Interviewer: Which surface of the target does the binder cover?

Designer: The target is a winged helix-turn-helix domain-containing protein from Paenibacillus macerans. An antibody Fv covers an exposed loop and the helices around it, a mix of hydrophobic and charged side chains. All structures and binding effects here are computed, not measured.

Interviewer: The target sequence is: MKNDLPCALSHSEILLLTRLTENLGHIVRYNELLSVLFTEISVSDLQVYISRLRKKIEENPRKPKYLISIKGIGYMLMANRK

The starting Fv is: VH: QVQLQQSGAELVRPGTSVKISCKASGYIETFRIMGWVKQRPGHGLEWIGDINTEIDRTNYNEKFKGKATLTADTSSSTAYMQLSSLTSEDSAVYFCATKRDGKQYWGQGTTLTVSS VL: DIQMTQSSSSFSVSLGDRTTITCKASEDIDAILAWFQQKPGNAPRLLISGSNTLQTGVPSRFSGSGSGKDYTLSITSLQTEDVATYYCQQYLKSPRTFGGGTKLEIK

Computed backbone of the complex, before any changes:
């Protein structure tokens, strides 16, 4: 995943993607994702970071295939799928 | 080690404006988020807002929209909070804070007194 | 706004005792909660984030627990340096909000 990224990731995007990749195929709860970022931000700010990540890694950010929302729980990075 | 240095105490008249600065130095000089908190006796702590320079987003408590304006000059490692149309309700201690690598850093506080 | 309620504004406790401070949210905050300590004349100090994650340099006699709307901060074997006011804060939704504070005093 990281090897073929077409654009630079910010520091926080790297931290998020790293934690998601370490847990590939498993849900990472909001609380855990906030713990790798600045814990003074809210879940709404986390959503902005996720949106920016999707723009960089998804073919269609509005219909994500890899970085999936688990509503009310967290996010999951999916293994490669056709 | 002084990490966040806030500007000094202010004594001002109602209806004026004040701009409080928060200068980061050393390890946290490249802060990404700066939060601001108000503390009045009897009212505890209130979150005013934060500025996130990494995503160019400023979040305000609705209570402080129109009252507080948060800015940052990353080239000087300084965050600012301007408070406008001051009243006696704005008399408080104001703190800035940031976090890096799991550690939180706070300014020393700036006491604002709005006096007629 | 999510309201955070700390039902006790102050306690008196004895040195060496265990004490708990409670915080109730007006809605489920999924453990997205912090605890702060503040001594007079000082800035607040973050003790716990994520309801139960102890921050670097915070003594292990501090612990946090809770879920849903109900959270506690526990101090075992109270020390003189623990005399302070304690605030909870939710950061699930903007605006992040603090509880009213609980002042801890020595008997």
């Amino acid at each position: 995943m990281k090897n073929d990224l077409p654009c630079a990731l910010s520091h926080s995007e790297i931290l998020l993607l790293t934690r998601l990749t370490e847990n590939l195929g498993h849900i990472v709860r909001y609380n855990e994702l906030l713990s790798v970022l600045f814990t003074e931000i809210s879940v709404s700010d986390l959503q902005v970071y996720i949106s920016r990540l999707r723009k960089k890694i998804e073919e269609n950010p509005r219909k994500p295939k890899y970085l999936i929302s688990i509503k009310g729980i967290g996010y999951m990075l999916m293994a490669n799928r056709k | 080690q002084v990490q966040l240095q806030q500007s000094g105490a202010e004594l001002v008249r109602p209806g004026t404006s004040v701009k409080i600065s928060c200068k980061a130095s050393g390890y946290i000089e490249t802060f990404r988020i700066m939060g601001w908190v108000k503390q009045r006796p009897g009212h505890g702590l209130e979150w005013i807002g934060d500025i996130n320079t990494e995503i160019d987003r400023t979040n305000y408590n609705e209570k402080f929209k129109g009252k507080a304006t948060l800015t940052a000059d990353t080239s000087s490692s300084t965050a600012y909070m301007q408070l406008s149309s001051l009243t006696s309700e704005d008399s408080a201690v104001y703190f800035c804070a940031t976090k890096r690598d799991g550690k939180q850093y706070w300014g020393q506080g700036t006491t604002l007194t709005v006096s007629s | 706004d999510i309201q955070m309620t700390q039902s006790s504004s102050s306690f008196s406790v004895s040195l060496g005792d265990r004490t708990t401070i409670t915080c109730k949210a007006s809605e489920d905050i999924d453990a997205i909660l912090a605890w702060f300590q503040q001594k007079p004349g000082n800035a607040p100090r973050l003790l716990i984030s994520g309801s139960n994650t102890l921050q670097t340099g915070v003594p292990s006699r501090f612990s946090g627990s809770g879920s849903g709307k109900d959270y506690t901060l526990s101090i075992t074997s109270l020390q003189t340096e623990d005399v302070a006011t304690y605030y909870c804060q939710q950061y699930l939704k903007s605006p992040r909000t603090f509880g009213g504070g609980t002042k801890l005093e020595i008997k």

Numbering runs sequentially along each chain. Antibody residues are marked heavy or light, and the rest are the target's. The first step is heavy R57I + light R96K. What happens?

Designer: It is predicted to be neutral, so the starting design remains the baseline, our best so far. In CDR-H2, heavy I57 gives up arginine's salt bridge to D45 and hydrogen bond to the S44 backbone. In CDR-L3, light K96 still bonds to the E40 backbone, though not to that of I41. The lost bonds appear dispensable in this pairing.

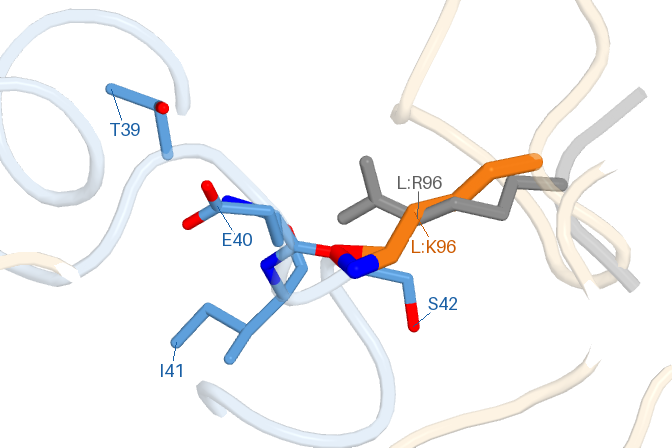
Light R96K beside E40 and I41, with the old side chain gray, the new one orange and target residues blue. These views use one predicted model apiece and draw its polar contacts as dashes; the discussion ignores those that don't recur across predictions.

Interviewer: What about heavy R32S + heavy I55Q?

Designer: That is a much poorer predicted binder, with no reliable placement on the target. In the baseline, heavy R32 in CDR-H1 rests against H11 and F38, and heavy I55 in CDR-H2 against V48, Y49 and R52. Shortening one and making the other polar probably sacrifices packing.

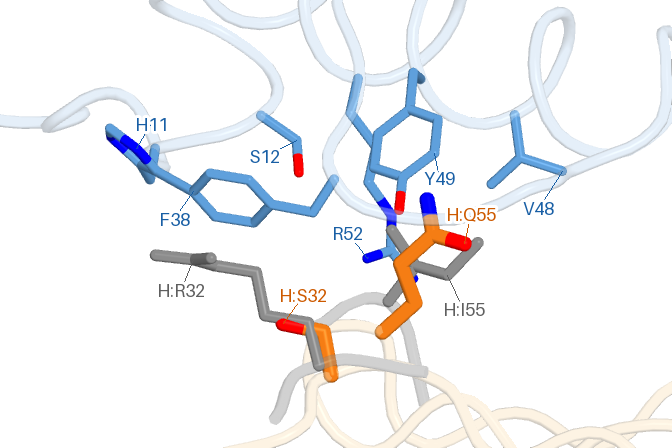
Heavy R32S and I55Q with H11, F38, V48, Y49 and R52.

Interviewer: And heavy N59Y + light R96Y?

Designer: The pair is expected to hurt. Heavy Y59 keeps asparagine's hydrogen bond to D45, while light Y96 trades the backbone of E40 and I41 for S42. Heavy R57 also loses its bonds to S44 and D45, suggesting that the rings disturb their neighbours.

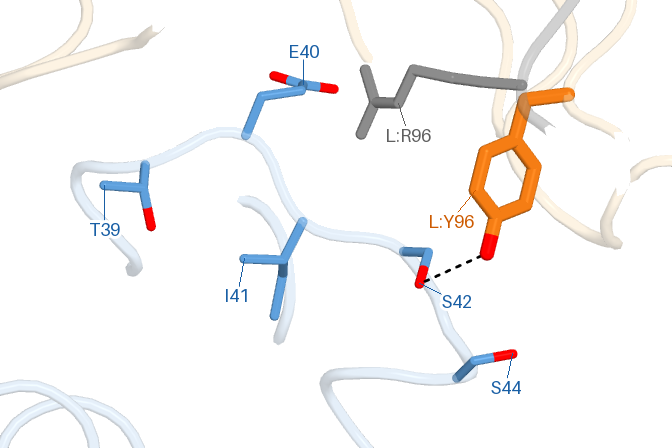
Light R96Y beside E40, I41 and S42.

Interviewer: How does heavy R57Y + light G50E fare?

Designer: It is predicted to weaken binding sharply, and no trustworthy pose emerges. Tyrosine cannot form the salt bridge to D45, and glutamate adds bulk and charge where CDR-L2 skims N31. Since isoleucine was tolerated at heavy 57, the lost bridge alone is an unlikely explanation.

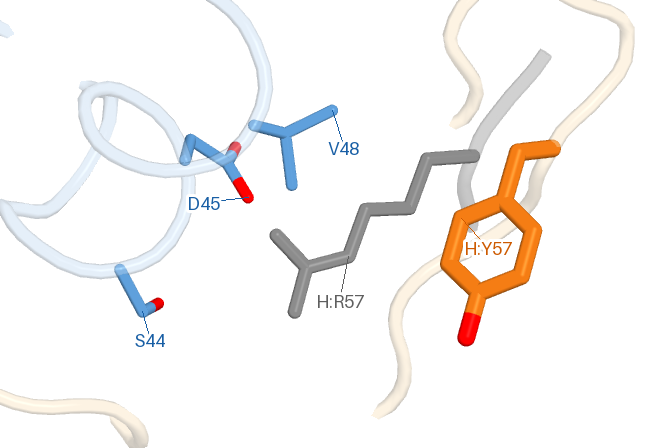
Heavy R57Y laid onto the earlier pose, near S44, D45 and V48.

Interviewer: Next is heavy I55W + heavy K99W.

Designer: This is predicted to be strongly deleterious, leaving the pose uncertain. Heavy I55 fitted against the helix bearing V48 and Y49, while heavy K99 in CDR-H3 bonded to T39 and lay along E40. Tryptophan may be too large at either site.

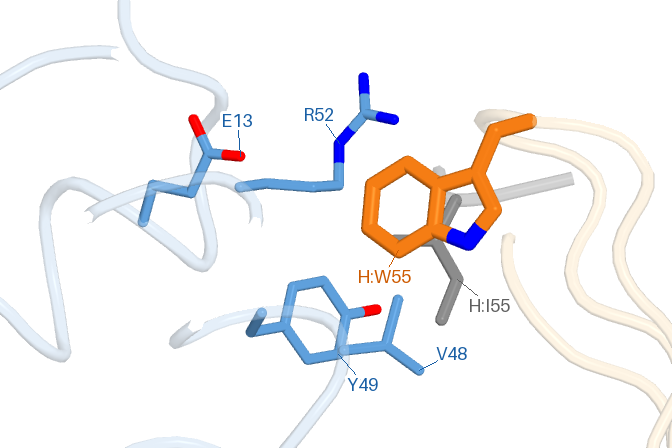
Heavy I55W among V48, Y49 and R52.

Interviewer: What do heavy N59P + heavy T98V + light S94A do?

Designer: Together they are predicted to be neutral, and the baseline stays. Proline drops the hydrogen bond to D45, and heavy R57 loses its bond to the S44 backbone. Heavy 98 makes no lasting contact either way, and light A94 only brushes S42. Again, some polar contacts here seem expendable.

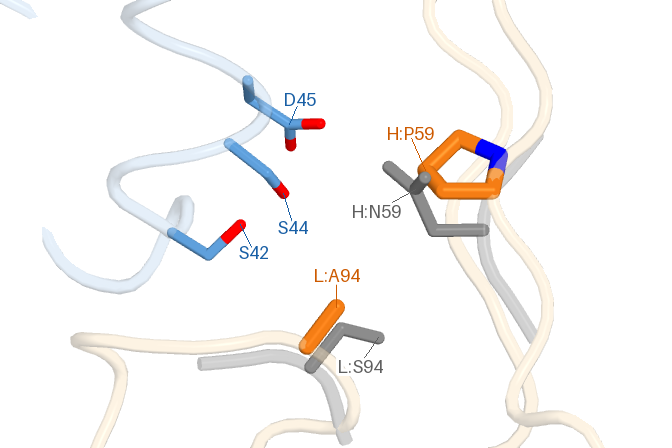
Heavy N59P and light S94A near S42, S44 and D45.

Interviewer: And heavy K99S + heavy G102R, both in CDR-H3?

Designer: They are expected to help, and they enter the baseline. Serine loses lysine's bond to T39 and only grazes the loop, but light L46 now meets T39, perhaps because there is more room. Heavy R102, replacing a glycine with no steady contact, lies near the like-charged R19. These contacts do not readily explain the gain.

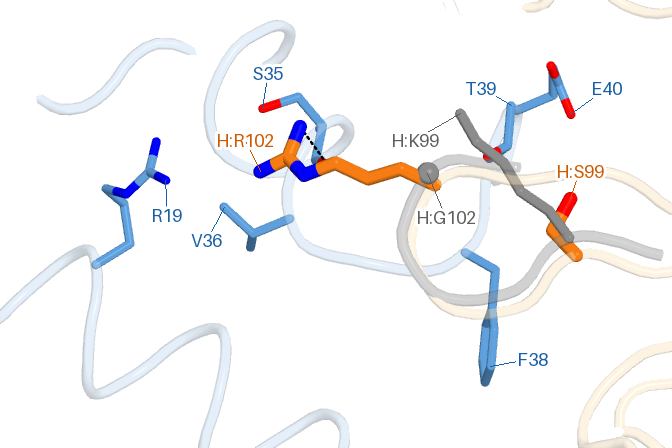
Heavy K99S and G102R with R19, F38, T39 and E40.

Interviewer: From there, what about heavy R32Q + heavy R57F?

Designer: They are expected to hurt badly. Heavy Q32 hardly reaches H11 and no longer lies against F38. Heavy F57 keeps the contact with V48 but cannot bond to S44 or D45, and light L46 leaves T39. New contacts elsewhere, including heavy I33 with I41, apparently fail to compensate.

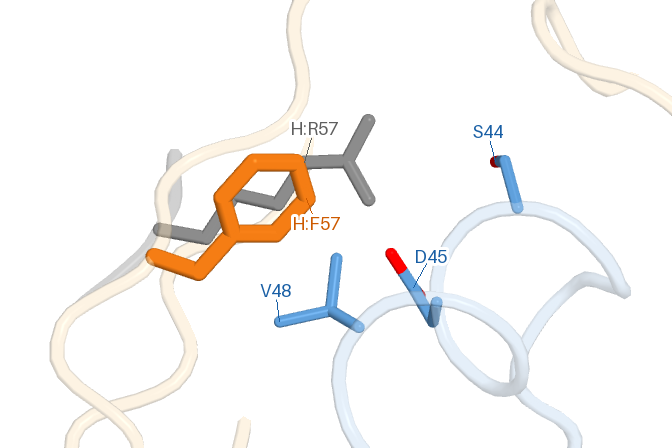
Heavy R57F beside S44, D45 and V48.

Interviewer: Then heavy N52Y + light Y91P?

Designer: Predicted binding weakens greatly, with no dependable pose. Heavy N52 in CDR-H2 hydrogen-bonded to Y49, where a ring may not fit. Light Y91 only skirted L34 and the target loop, but proline could distort CDR-L3.

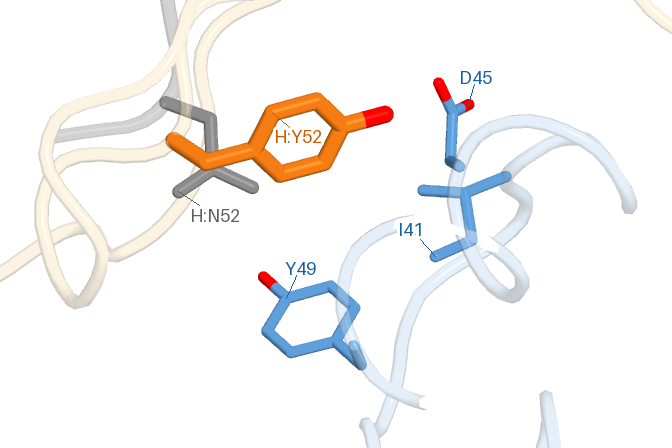
Heavy N52Y near I41, D45 and Y49.

Interviewer: How about heavy I55S + light S49N?

Designer: This is a far poorer predicted binder, and its placement is unresolved. Serine offers little of isoleucine's hydrophobic surface to V48, Y49 and R52. Light S49, in the framework, had only a faint contact with T39. I suspect heavy 55, although none of its substitutions appears alone.

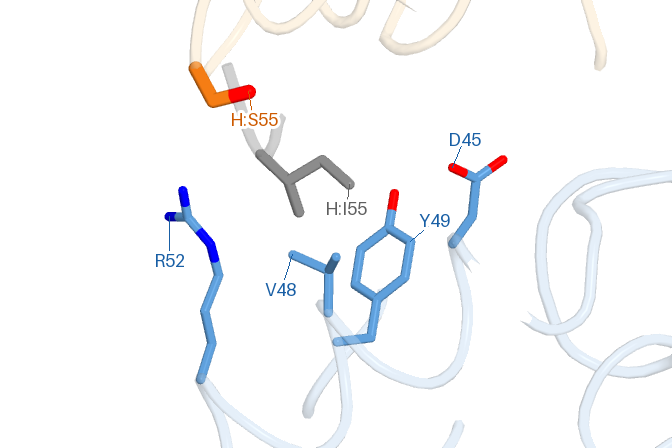
Heavy I55S laid onto the earlier pose, beside V48, Y49 and R52.

Interviewer: What comes of heavy R32K + heavy E54D + light L92Y?

Designer: The combination is predicted to strengthen binding and becomes the baseline. Heavy K32 keeps the contact with F38, though not H11. The shorter heavy D54 in CDR-H2 still hydrogen-bonds to S12 and Y49, releasing the S12 backbone. Light Y92 in CDR-L3 settles against V43, which leucine was only grazing. Fuller packing there may outweigh losses such as heavy Q104's bond to E40.

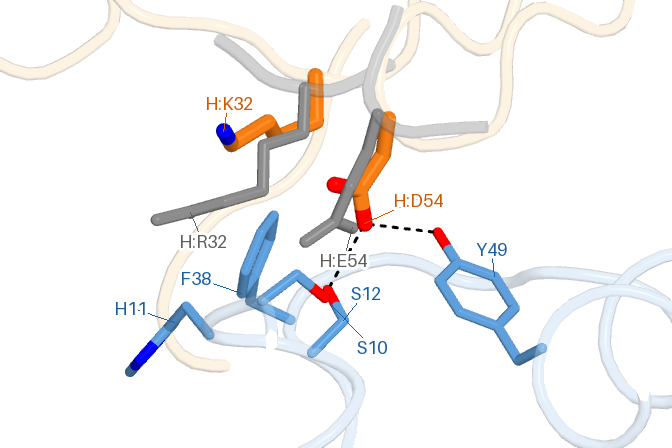
Heavy R32K and E54D with H11, S12, F38 and Y49.

Interviewer: Now heavy Q104L + light G50D + light Y91V.

Designer: That is predicted to be highly deleterious. The pose shifts: heavy L104 meets F38, light V91 meets S35, and light D50 forms a salt bridge with R19 in place of glycine's backbone bond to N31. Heavy S99 loses a bond to E40, and light I32 leaves L34. The new contacts seem to cost the original fit.

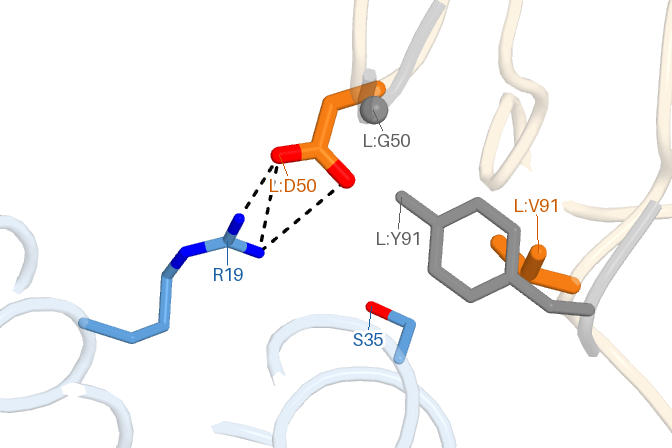
Light G50D and Y91V near R19 and S35, with the old binder laid onto the new pose.

Interviewer: And heavy R57Y + heavy S99I?

Designer: The pair is expected to hurt severely, and no convincing pose is found. Tyrosine removes the salt bridge to D45, and isoleucine cannot replace serine's hydrogen bond to E40. Every aromatic at heavy 57 has accompanied a large predicted loss, so ring shape may be a problem.

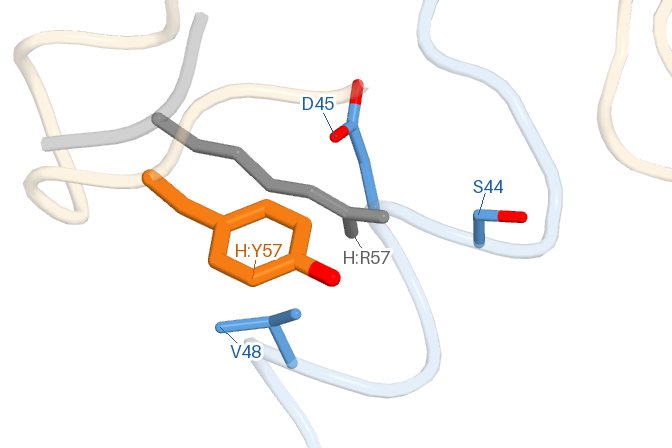
Heavy R57Y near S44, D45 and V48.

Interviewer: What about light Y92V + light R96Y?

Designer: It is a much poorer predicted binder. Light V92 scarcely reaches V43, and light Y96 again bonds to S42 instead of the E40 backbone. Light G50 also loses its bond to N31. Despite new hydrogen bonds elsewhere, CDR-L3 probably holds the target loop less well.

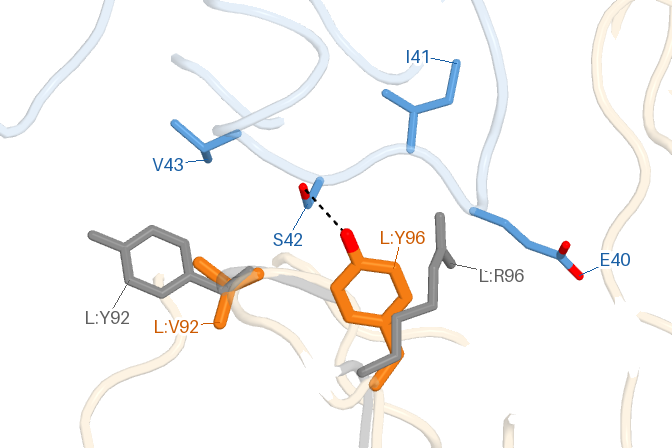
Light Y92V and R96Y along E40, I41, S42 and V43.

Interviewer: How does light T53R + light S94L turn out?

Designer: It is predicted to be beneficial, and both substitutions join the baseline. Neither original residue made steady contact. Light R53 in CDR-L2 now hydrogen-bonds to N31 and lies against S35, while light L94 covers S42 and S44. Longer side chains seem to reach unused surface.

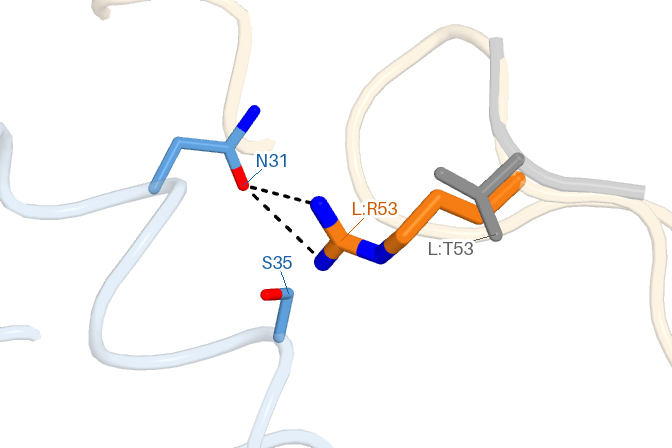
Light T53R with N31 and S35.

Interviewer: And heavy R57Q + light Y91V?

Designer: They are predicted to weaken binding. Glutamine loses the bonds to S44 and D45 and only brushes V48. Light V91 contacts S42, whereas tyrosine lay against E40. Given the earlier neutral result with heavy I57, the lighter ring-free side chain at light 91 may bear much of the cost.

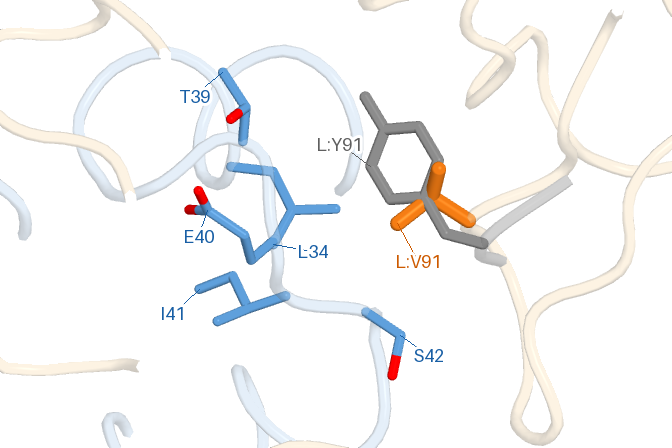
Light Y91V near E40, I41 and S42.

Interviewer: What about heavy I33Y + light D30Q?

Designer: This is a better predicted binder and becomes the baseline. In CDR-H1, heavy Y33 rests against F38 and T39, where isoleucine hardly touched the loop. In CDR-L1, light Q30 exchanges a salt bridge with R29 for a hydrogen bond to the G72 backbone. Heavy S99 switches from E40 to T39, heavy R102 bonds backbone to backbone with F38, and light Y92 gains Y30. The fit appears closer across both chains.

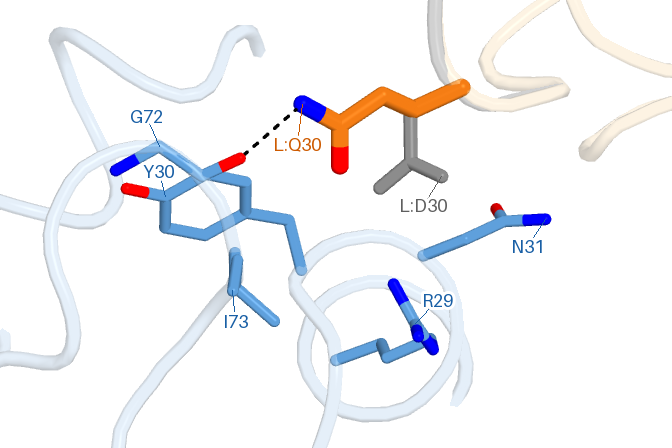
Light D30Q with R29 and G72.

Interviewer: Which design is best overall?

Designer: That last one, a far better predicted binder than the start. It carries heavy R32K + I33Y + E54D + K99S + G102R and light D30Q + T53R + L92Y + S94L. These arrived in groups, so none earns individual credit.

Its sequence is: VH: QVQLQQSGAELVRPGTSVKISCKASGYIETFKYMGWVKQRPGHGLEWIGDINTDIDRTNYNEKFKGKATLTADTSSSTAYMQLSSLTSEDSAVYFCATSRDRKQYWGQGTTLTVSS VL: DIQMTQSSSSFSVSLGDRTTITCKASEDIQAILAWFQQKPGNAPRLLISGSNRLQTGVPSRFSGSGSGKDYTLSITSLQTEDVATYYCQQYYKLPRTFGGGTKLEIK

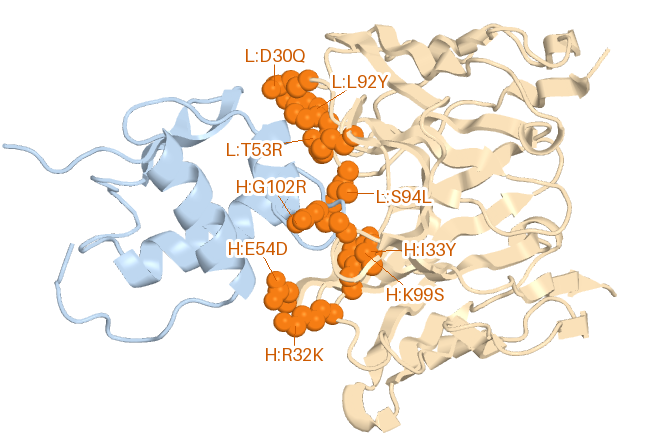
The final complex, target pale blue and binder pale orange, with side chains that differ from the start as orange spheres.

Interviewer: So what does this target want from a binder?

Designer: The predictions favor close packing along the loop from F38 to S42 and the adjoining V43 and S44. That means aromatics at heavy 33, light 91 and light 92, leucine at light 94, and a small polar heavy 99. Long basic side chains suit heavy 32 and 102 against F38, and light 96 at the E40 backbone.

Around V48 and Y49, they favor a moderately sized hydrophobe at heavy 55, with compact hydrogen-bonding residues at heavy 52 and 54. Arginine at heavy 57 complements D45, though isoleucine was tolerated in one pairing. At the edge, light R53 reaches N31 and light Q30 reaches G72.

They argue against aromatics at heavy 57 or light 96, polar or very large residues at heavy 55, bulky hydrophobes at heavy 99, acids at light 50, and losing the ring at light 91. Each warning is an inference from combined substitutions.